Researcher: The target is Protein-N(Pi)-phosphohistidine-sugar phosphotransferase from Bacillota, or possibly one domain of it: MLNIALCCSAAMSTSLLVNKMIDEANKQGIQIHIWAKGVNEIEAETKDVDVILIAPQVKYAKKQIEKRVSPIPVIEISMKDYGLMNGKNIFNNIINIMQKS

The starting binder is a 125-residue nanobody: EVQLVESGGGVVQPGGSLRLSCAASGFDFRLYGMSWVRQAPGKGPEWVSSIGLFGVRKLYADSVKGRFTISRDNSKNTLYLQMNSLRPEDTALYYCARDRRRGGISRNPENFEHSSQGTLVTVSS

Where does it sit, numbering each chain sequentially rather than by an antibody scheme?

Modeller: Every binding verdict here is a prediction from a modelled interface, so structures and outcomes alike are computed, not measured. Binder L53 and F54 lie on a hydrophobic patch formed by target L2, V51, I94 and M98, with binder V56 alongside. Binder R57 makes a salt bridge to target D50. In the binder's third loop, R102 and G103 form backbone hydrogen bonds, the former to target Q31 and the latter to target M1 and L2.

Researcher: The first binder mutant combines L31W, L53T, F54R and I105Y. L31 touches target I95, L53 and F54 cover the patch, and I105 grazes target M1. Is it predicted to improve on the start?

Modeller: No, it is a step backward, with no reliable placement on the target. Polar and charged groups probably suit the patch poorly, though no single substitution can be blamed.

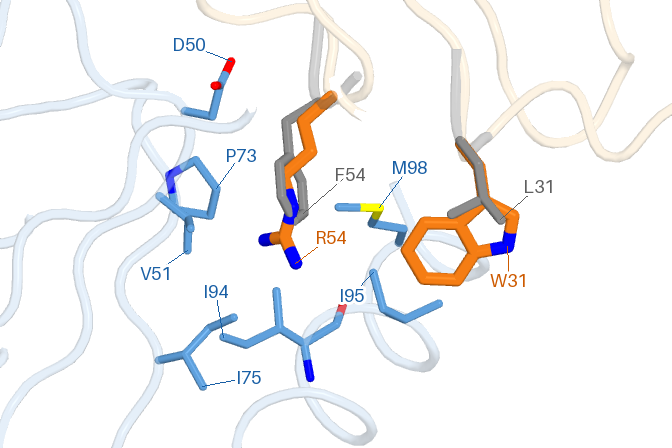
F54R and L31W, laid onto the earlier pose near target D50, I95 and M98, with old side chains gray, new ones orange and target residues blue. Dashes in these pictures mark polar contacts in a single prediction; the text counts only contacts that most of the models share.

Researcher: Binder L53 rests against target L2 and M98. Is L53M harmful or helpful to the complex?

Modeller: Helpful, by prediction, so this mutant becomes the incumbent, the design that further substitutions build on. M53 keeps target L2 but leaves M98, while binder L31 loses target I95 and binder F54 loses target D50. Those losses don't explain the gain; flexible, unbranched methionine may simply fit more easily.

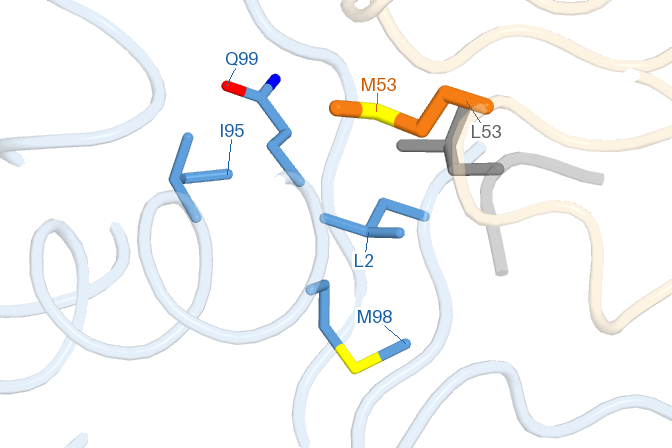
L53M beside target L2, I95 and M98.

Researcher: Binder R57 pairs with target D50, R102 and G103 bond to the target's backbone, and I105 brushes target M1. Predict the effect of R57Q, R102T, G103V and I105V on complex formation.

Modeller: It is predicted to be strongly disfavoured, and no dependable pose emerges. Glutamine cannot supply the salt bridge, and valine may crowd the spot where glycine lets the backbones meet.

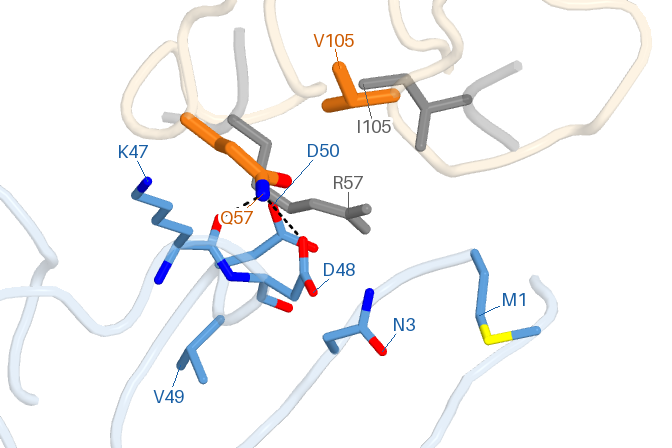
R57Q and I105V, with target M1, D48 and D50.

Researcher: Binder F54 covers the patch, V56 meets target D50 and P73, R101 meets target Q31, and G104 skims target M1 and Q31. Will the target be bound less tightly after F54M, V56I, R101P and G104Y?

Modeller: Yes, far less tightly in the prediction, which leaves the binder's position uncertain. Losing the aromatic ring could weaken packing, while proline and tyrosine could distort the third loop.

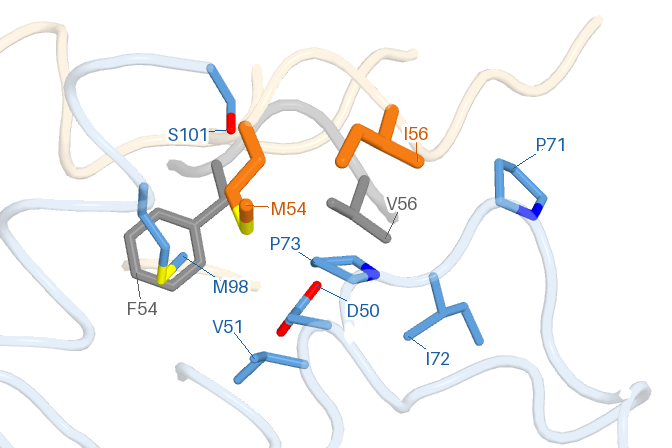
F54M and V56I near target D50, P73 and M98.

Researcher: Take R30L, L31Y, F54R and R101S. Binder R30 hydrogen-bonds to target Q99, which L31 just reaches; F54 sits on the patch and R101 against target Q31. Is this mutant worse at binding than the incumbent?

Modeller: Yes, predicted much worse, without a trustworthy pose. Putting charged arginine on the hydrophobic patch is a plausible cause, though it is not isolated.

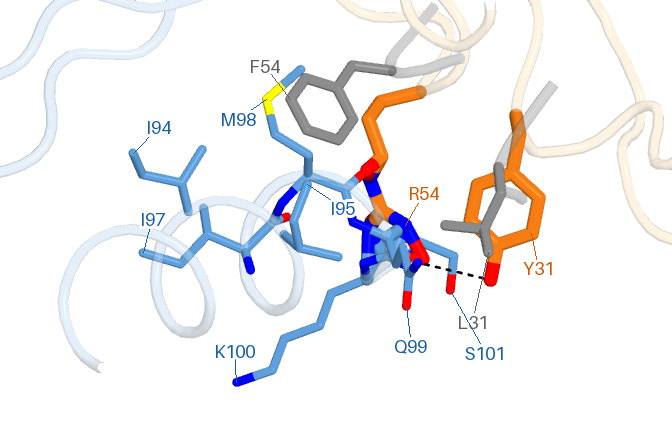
F54R and L31Y near target I94, I95, M98 and Q99.

Researcher: Binder R102 lies along target G29 and I30 and bonds to the backbone of target Q28 and Q31. Is the R102T mutant predicted to be the better binder?

Modeller: No, predicted worse. T102 bonds to the backbone of target G29 and Q31 but loses Q28 and I30. Threonine seems too short to span this stretch.

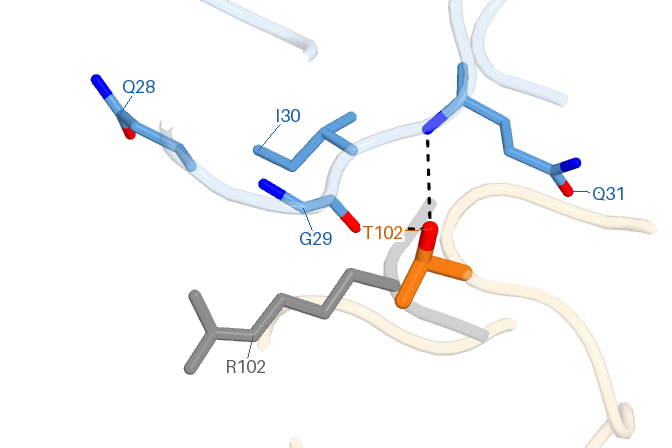
R102T beside target Q28, G29, I30 and Q31.

Researcher: R102L replaces that same arginine, and I105V shortens the binder residue grazing target M1. Is the pair predicted to improve on the incumbent?

Modeller: No, it is a step backward. L102 still lies against target G29 and I30, but its hydrogen bonds are gone, and binder R57 shifts its salt bridge from target D50 to D48. Packing alone appears insufficient at position 102.

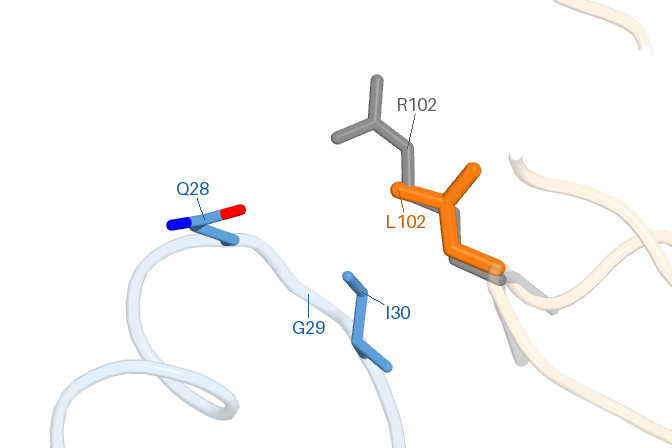
R102L beside target Q28, G29 and I30.

Researcher: Binder R101 leans on target Q31, and R102 spans target Q28 to Q31. Are R101V and R102K together harmful or helpful?

Modeller: Predicted helpful, and both join the incumbent. V101 keeps target Q31, K102 keeps all of arginine's contacts, and binder R57 gains target N3. Lysine offers the reach and hydrogen-bonding tip that this stretch seems to favor, but the nearly unchanged contacts don't reveal which substitution helps.

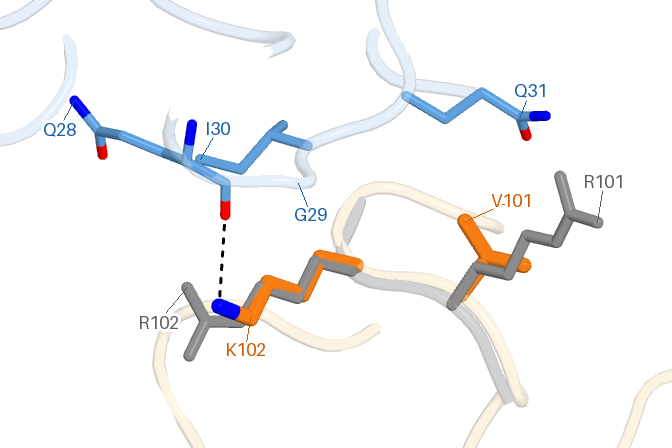
R102K and R101V along target Q28 to Q31.

Researcher: Binder F54 occupies the patch, V101 touches target Q31, G103 bonds to target M1 and L2, and G104 skims M1. What do F54Y, V101T, G103N and G104N do to complex formation?

Modeller: They are predicted to disfavour it heavily, with no settled pose. Tyrosine may bury a hydroxyl among hydrophobic residues, and the asparagines may obstruct the backbone pairing.

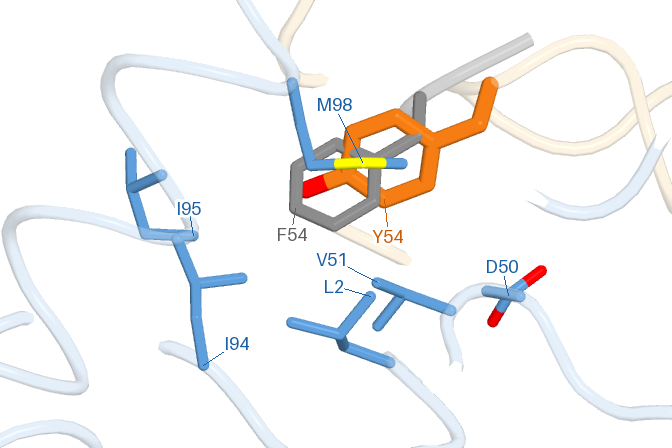
F54Y among target L2, V51, I94 and M98.

Researcher: Binder M53 touches target L2. Will the target be bound less tightly after M53F?

Modeller: Yes, much less tightly, as modelled. F53 keeps target L2 and adds I95, so lost contacts are not the explanation. A rigid ring may fit poorly where methionine can bend.

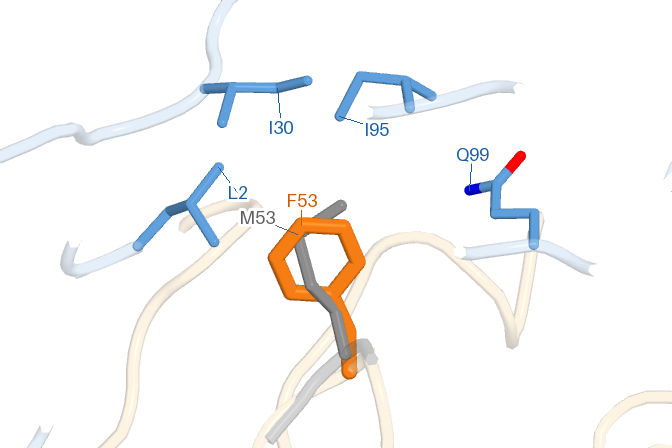
M53F near target L2, I30 and I95.

Researcher: M53L and K102R restore starting residues where the binder meets target L2 and target Q28 to Q31. Is this mutant worse than the incumbent?

Modeller: Yes, predicted far worse. Both positions keep their partners, while binder L31 gains target I95 and binder R57 loses target N3. That hardly explains so large a drop, although the direction agrees with the earlier preference for methionine.

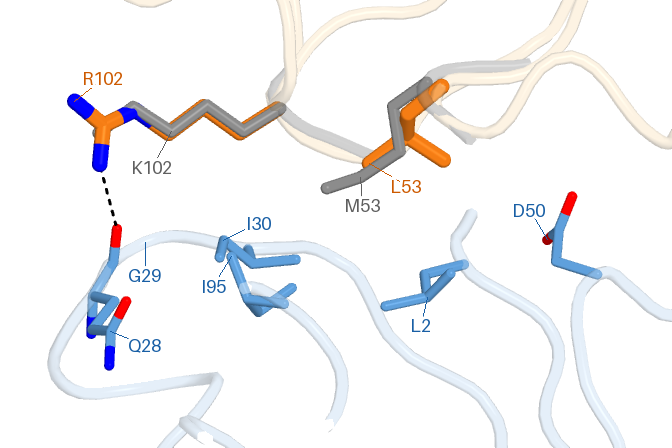
K102R and M53L, with target L2, Q28, G29 and I30.

Researcher: Consider R30G, G104A, E110R and E113D. Binder R30 rests on target Q99, G104 grazes target M1, and E110 and E113 make no lasting contact. Is this predicted to be the better binder?

Modeller: Yes, predicted better, and the incumbent takes all four. G30 and A104 touch only lightly, and R110 and D113 have no steady partner. Binder L31 gains target I95 and binder F54 gains target D50 and V51, while binder R57 loses target N3 and G103 its bond to target M1. The binder may settle more closely onto the patch, but the credit cannot be apportioned.

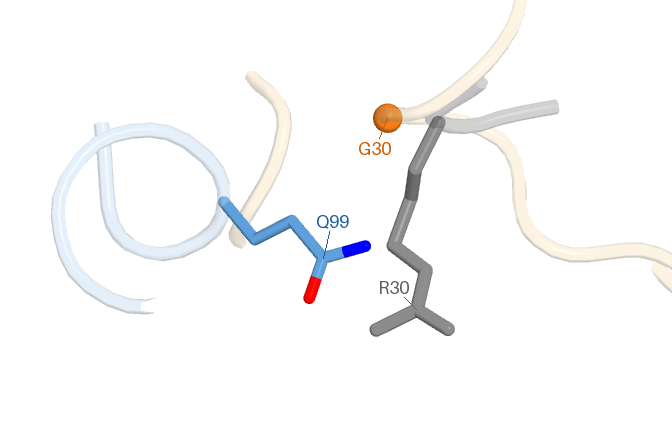
R30G beside target Q99.

Researcher: Binder D28 brushes target Q99, F54 covers the patch, V56 meets target D50, I72 and P73, and G103 bonds to target L2. Are D28G, F54M, V56M and G103A a predicted improvement?

Modeller: No, a large step backward, with no convincing placement. Methionine may not replace the ring's broad surface, and even a methyl group could crowd position 103.

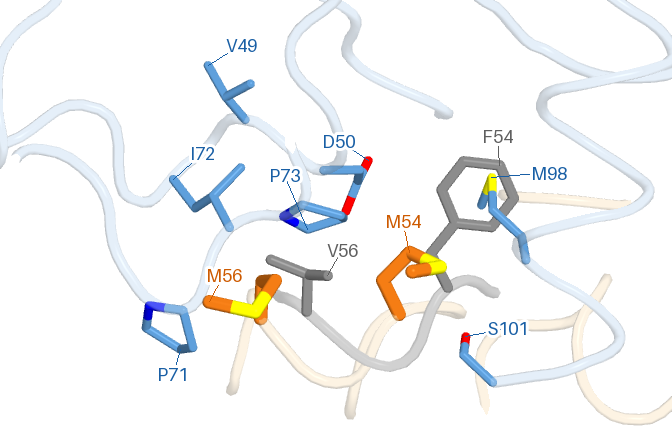
F54M and V56M near target D50, I72, P73 and M98.

Researcher: With binder F54, V56 and G103 holding those same contacts and K102 along target Q28 to Q31, are F54L, V56N, K102H and G103L harmful or helpful?

Modeller: Very harmful, according to the prediction, and the pose is unresolved. Hydrophobic packing and the loop's hydrogen bonds probably suffer together.

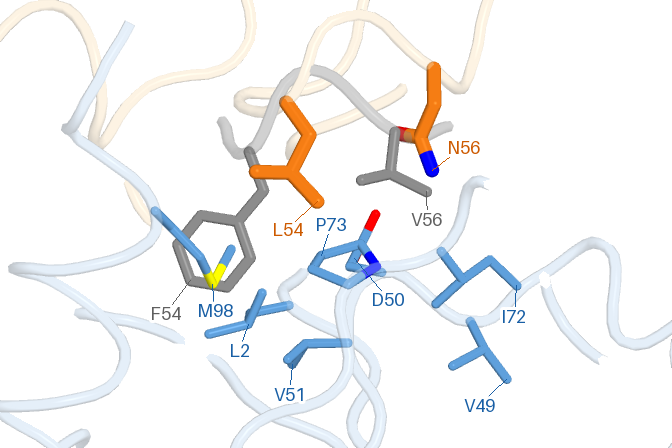
F54L and V56N near target L2, V51, I72 and P73.

Researcher: Binder D28 scarcely reaches target Q99, while V56 nestles against target D50, I72 and P73. Predict the effect of D28G with V56L.

Modeller: Complex formation is predicted to be strongly disfavoured. G28 has no stable contact and L56 loses target I72. Binder G103 regains its bond to target M1, but R57 loses its salt bridge, and binder N74 and S75 lose hydrogen bonds to target M98 and Q99. The longer leucine may displace the binder, though glycine could also loosen the first loop.

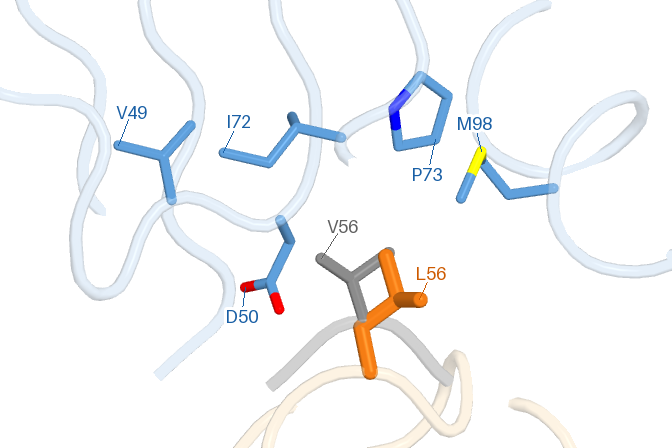
V56L beside target D50, I72 and P73.

Researcher: Binder I105 only skims target M1. Will the target be bound less tightly after I105L?

Modeller: No, about equally tightly by prediction, so the incumbent keeps isoleucine. L105 skims the same residue, and binder G103 regains its bond to target M1. A similar side chain at the rim apparently matters little.

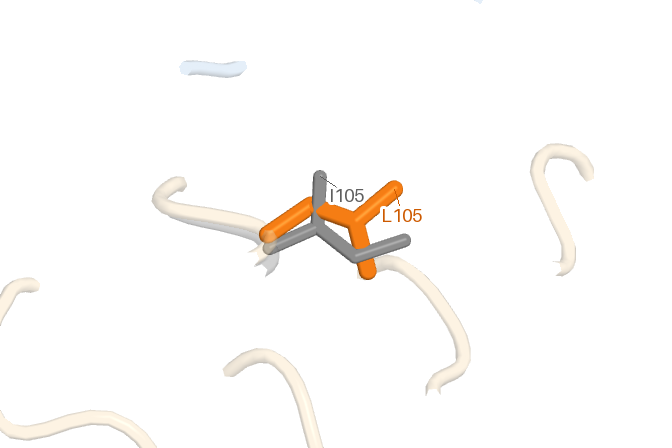
I105L, with no target residue close enough to draw.

Researcher: Binder R57 pairs with target D50, touches D48 and bonds to the backbone of M1; binder G103 bonds to target L2. Is the R57T and G103L mutant worse than the incumbent?

Modeller: Yes, predicted far worse, and it cannot be placed with confidence. Threonine lacks arginine's charge and reach, and leucine may hold the backbones apart. Either could be responsible.

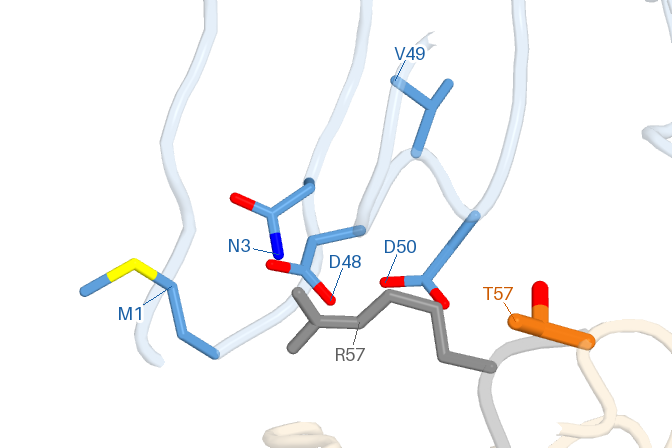
R57T near target M1, D48 and D50.

Researcher: Binder M53 contacts target L2, and R57 holds target M1, D48 and D50. Is M53F with R57P predicted to give the better binder?

Modeller: No, predicted much worse, with no credible pose. M53F was already damaging alone, and proline removes the charge and may strain the binder's backbone.

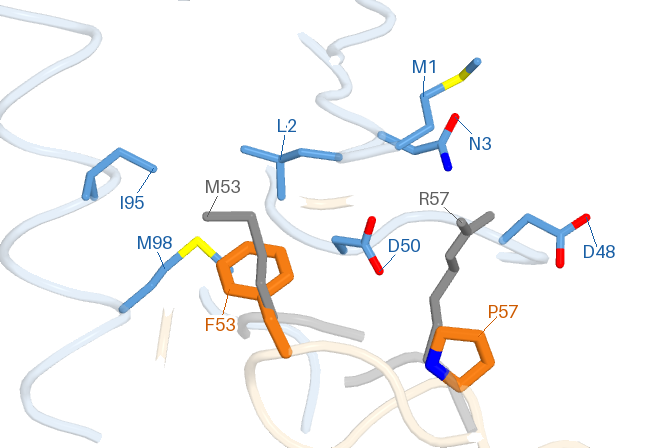
R57P and M53F, with target M1, L2, D50 and I95.

Researcher: Binder G30 just brushes target Q99, and K102 runs along target Q28 to Q31. Are G30R and K102R predicted to improve on the incumbent?

Modeller: No, they are a step backward. R30 gains packing against target I95 and Q99 and a hydrogen bond to N96, and R102 matches lysine's contacts. However, binder N74 loses its bond to target M98, and binder S75 leaves target K100. The local gain may cost a better fit nearby, though neither substitution is isolated.

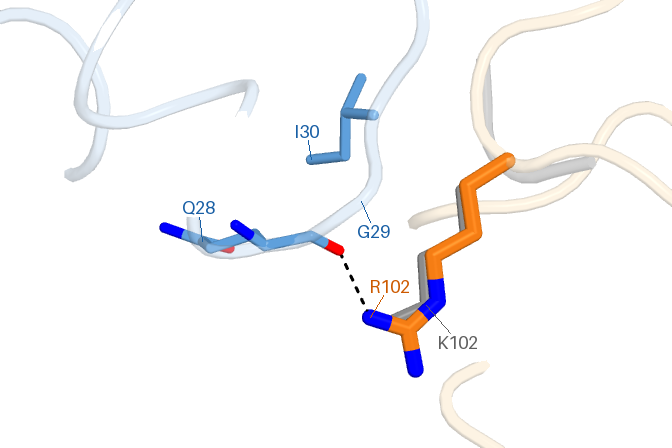
K102R beside target Q28, G29 and I30.

Researcher: Which design is best overall?

Modeller: The one carrying R30G, L53M, R101V, R102K, G104A, E110R and E113D, which has a confidently modelled interface and is predicted to bind far better than the start: EVQLVESGGGVVQPGGSLRLSCAASGFDFGLYGMSWVRQAPGKGPEWVSSIGMFGVRKLYADSVKGRFTISRDNSKNTLYLQMNSLRPEDTALYYCARDRVKGAISRNPRNFDHSSQGTLVTVSS

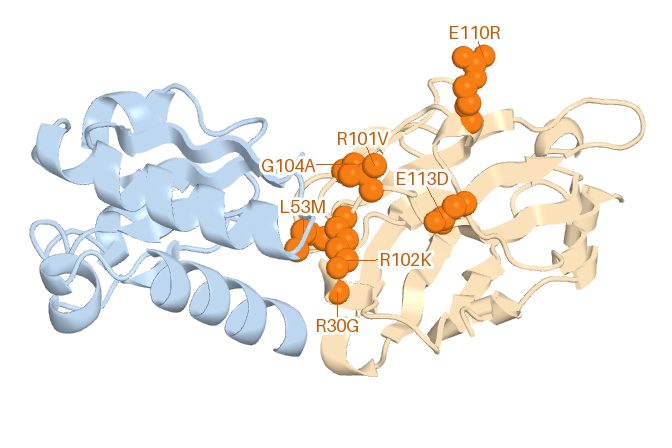
The whole final complex, with the target pale blue, the binder pale orange and side chains that differ from the start as orange spheres.

Researcher: What does this target want from a binder?

Modeller: The predictions favor a closely fitted hydrophobic centre: binder F54 on target L2, V51, I94, I95 and M98, a flexible methionine at 53 against target L2, a compact valine at 56 against target I72 and P73, and L31 on target I95.

Around it, they favor arginine at binder 57 for target D50, a long hydrogen-bond donor such as lysine at 102 for the backbone of target Q28, and glycine at 103 to pair with the backbone of target L2. Valine suffices at binder 101, and binder N74 and S75 hold the end of the target's helix at M98 to K100.

They discourage leucine or phenylalanine at binder 53, and short or purely hydrophobic residues at 102. Every mutant replacing binder F54, R57 or G103 lacks a reliable pose, so these look worth preserving, although none is changed alone. Extra contacts from a bulkier side chain do not by themselves mean better predicted binding.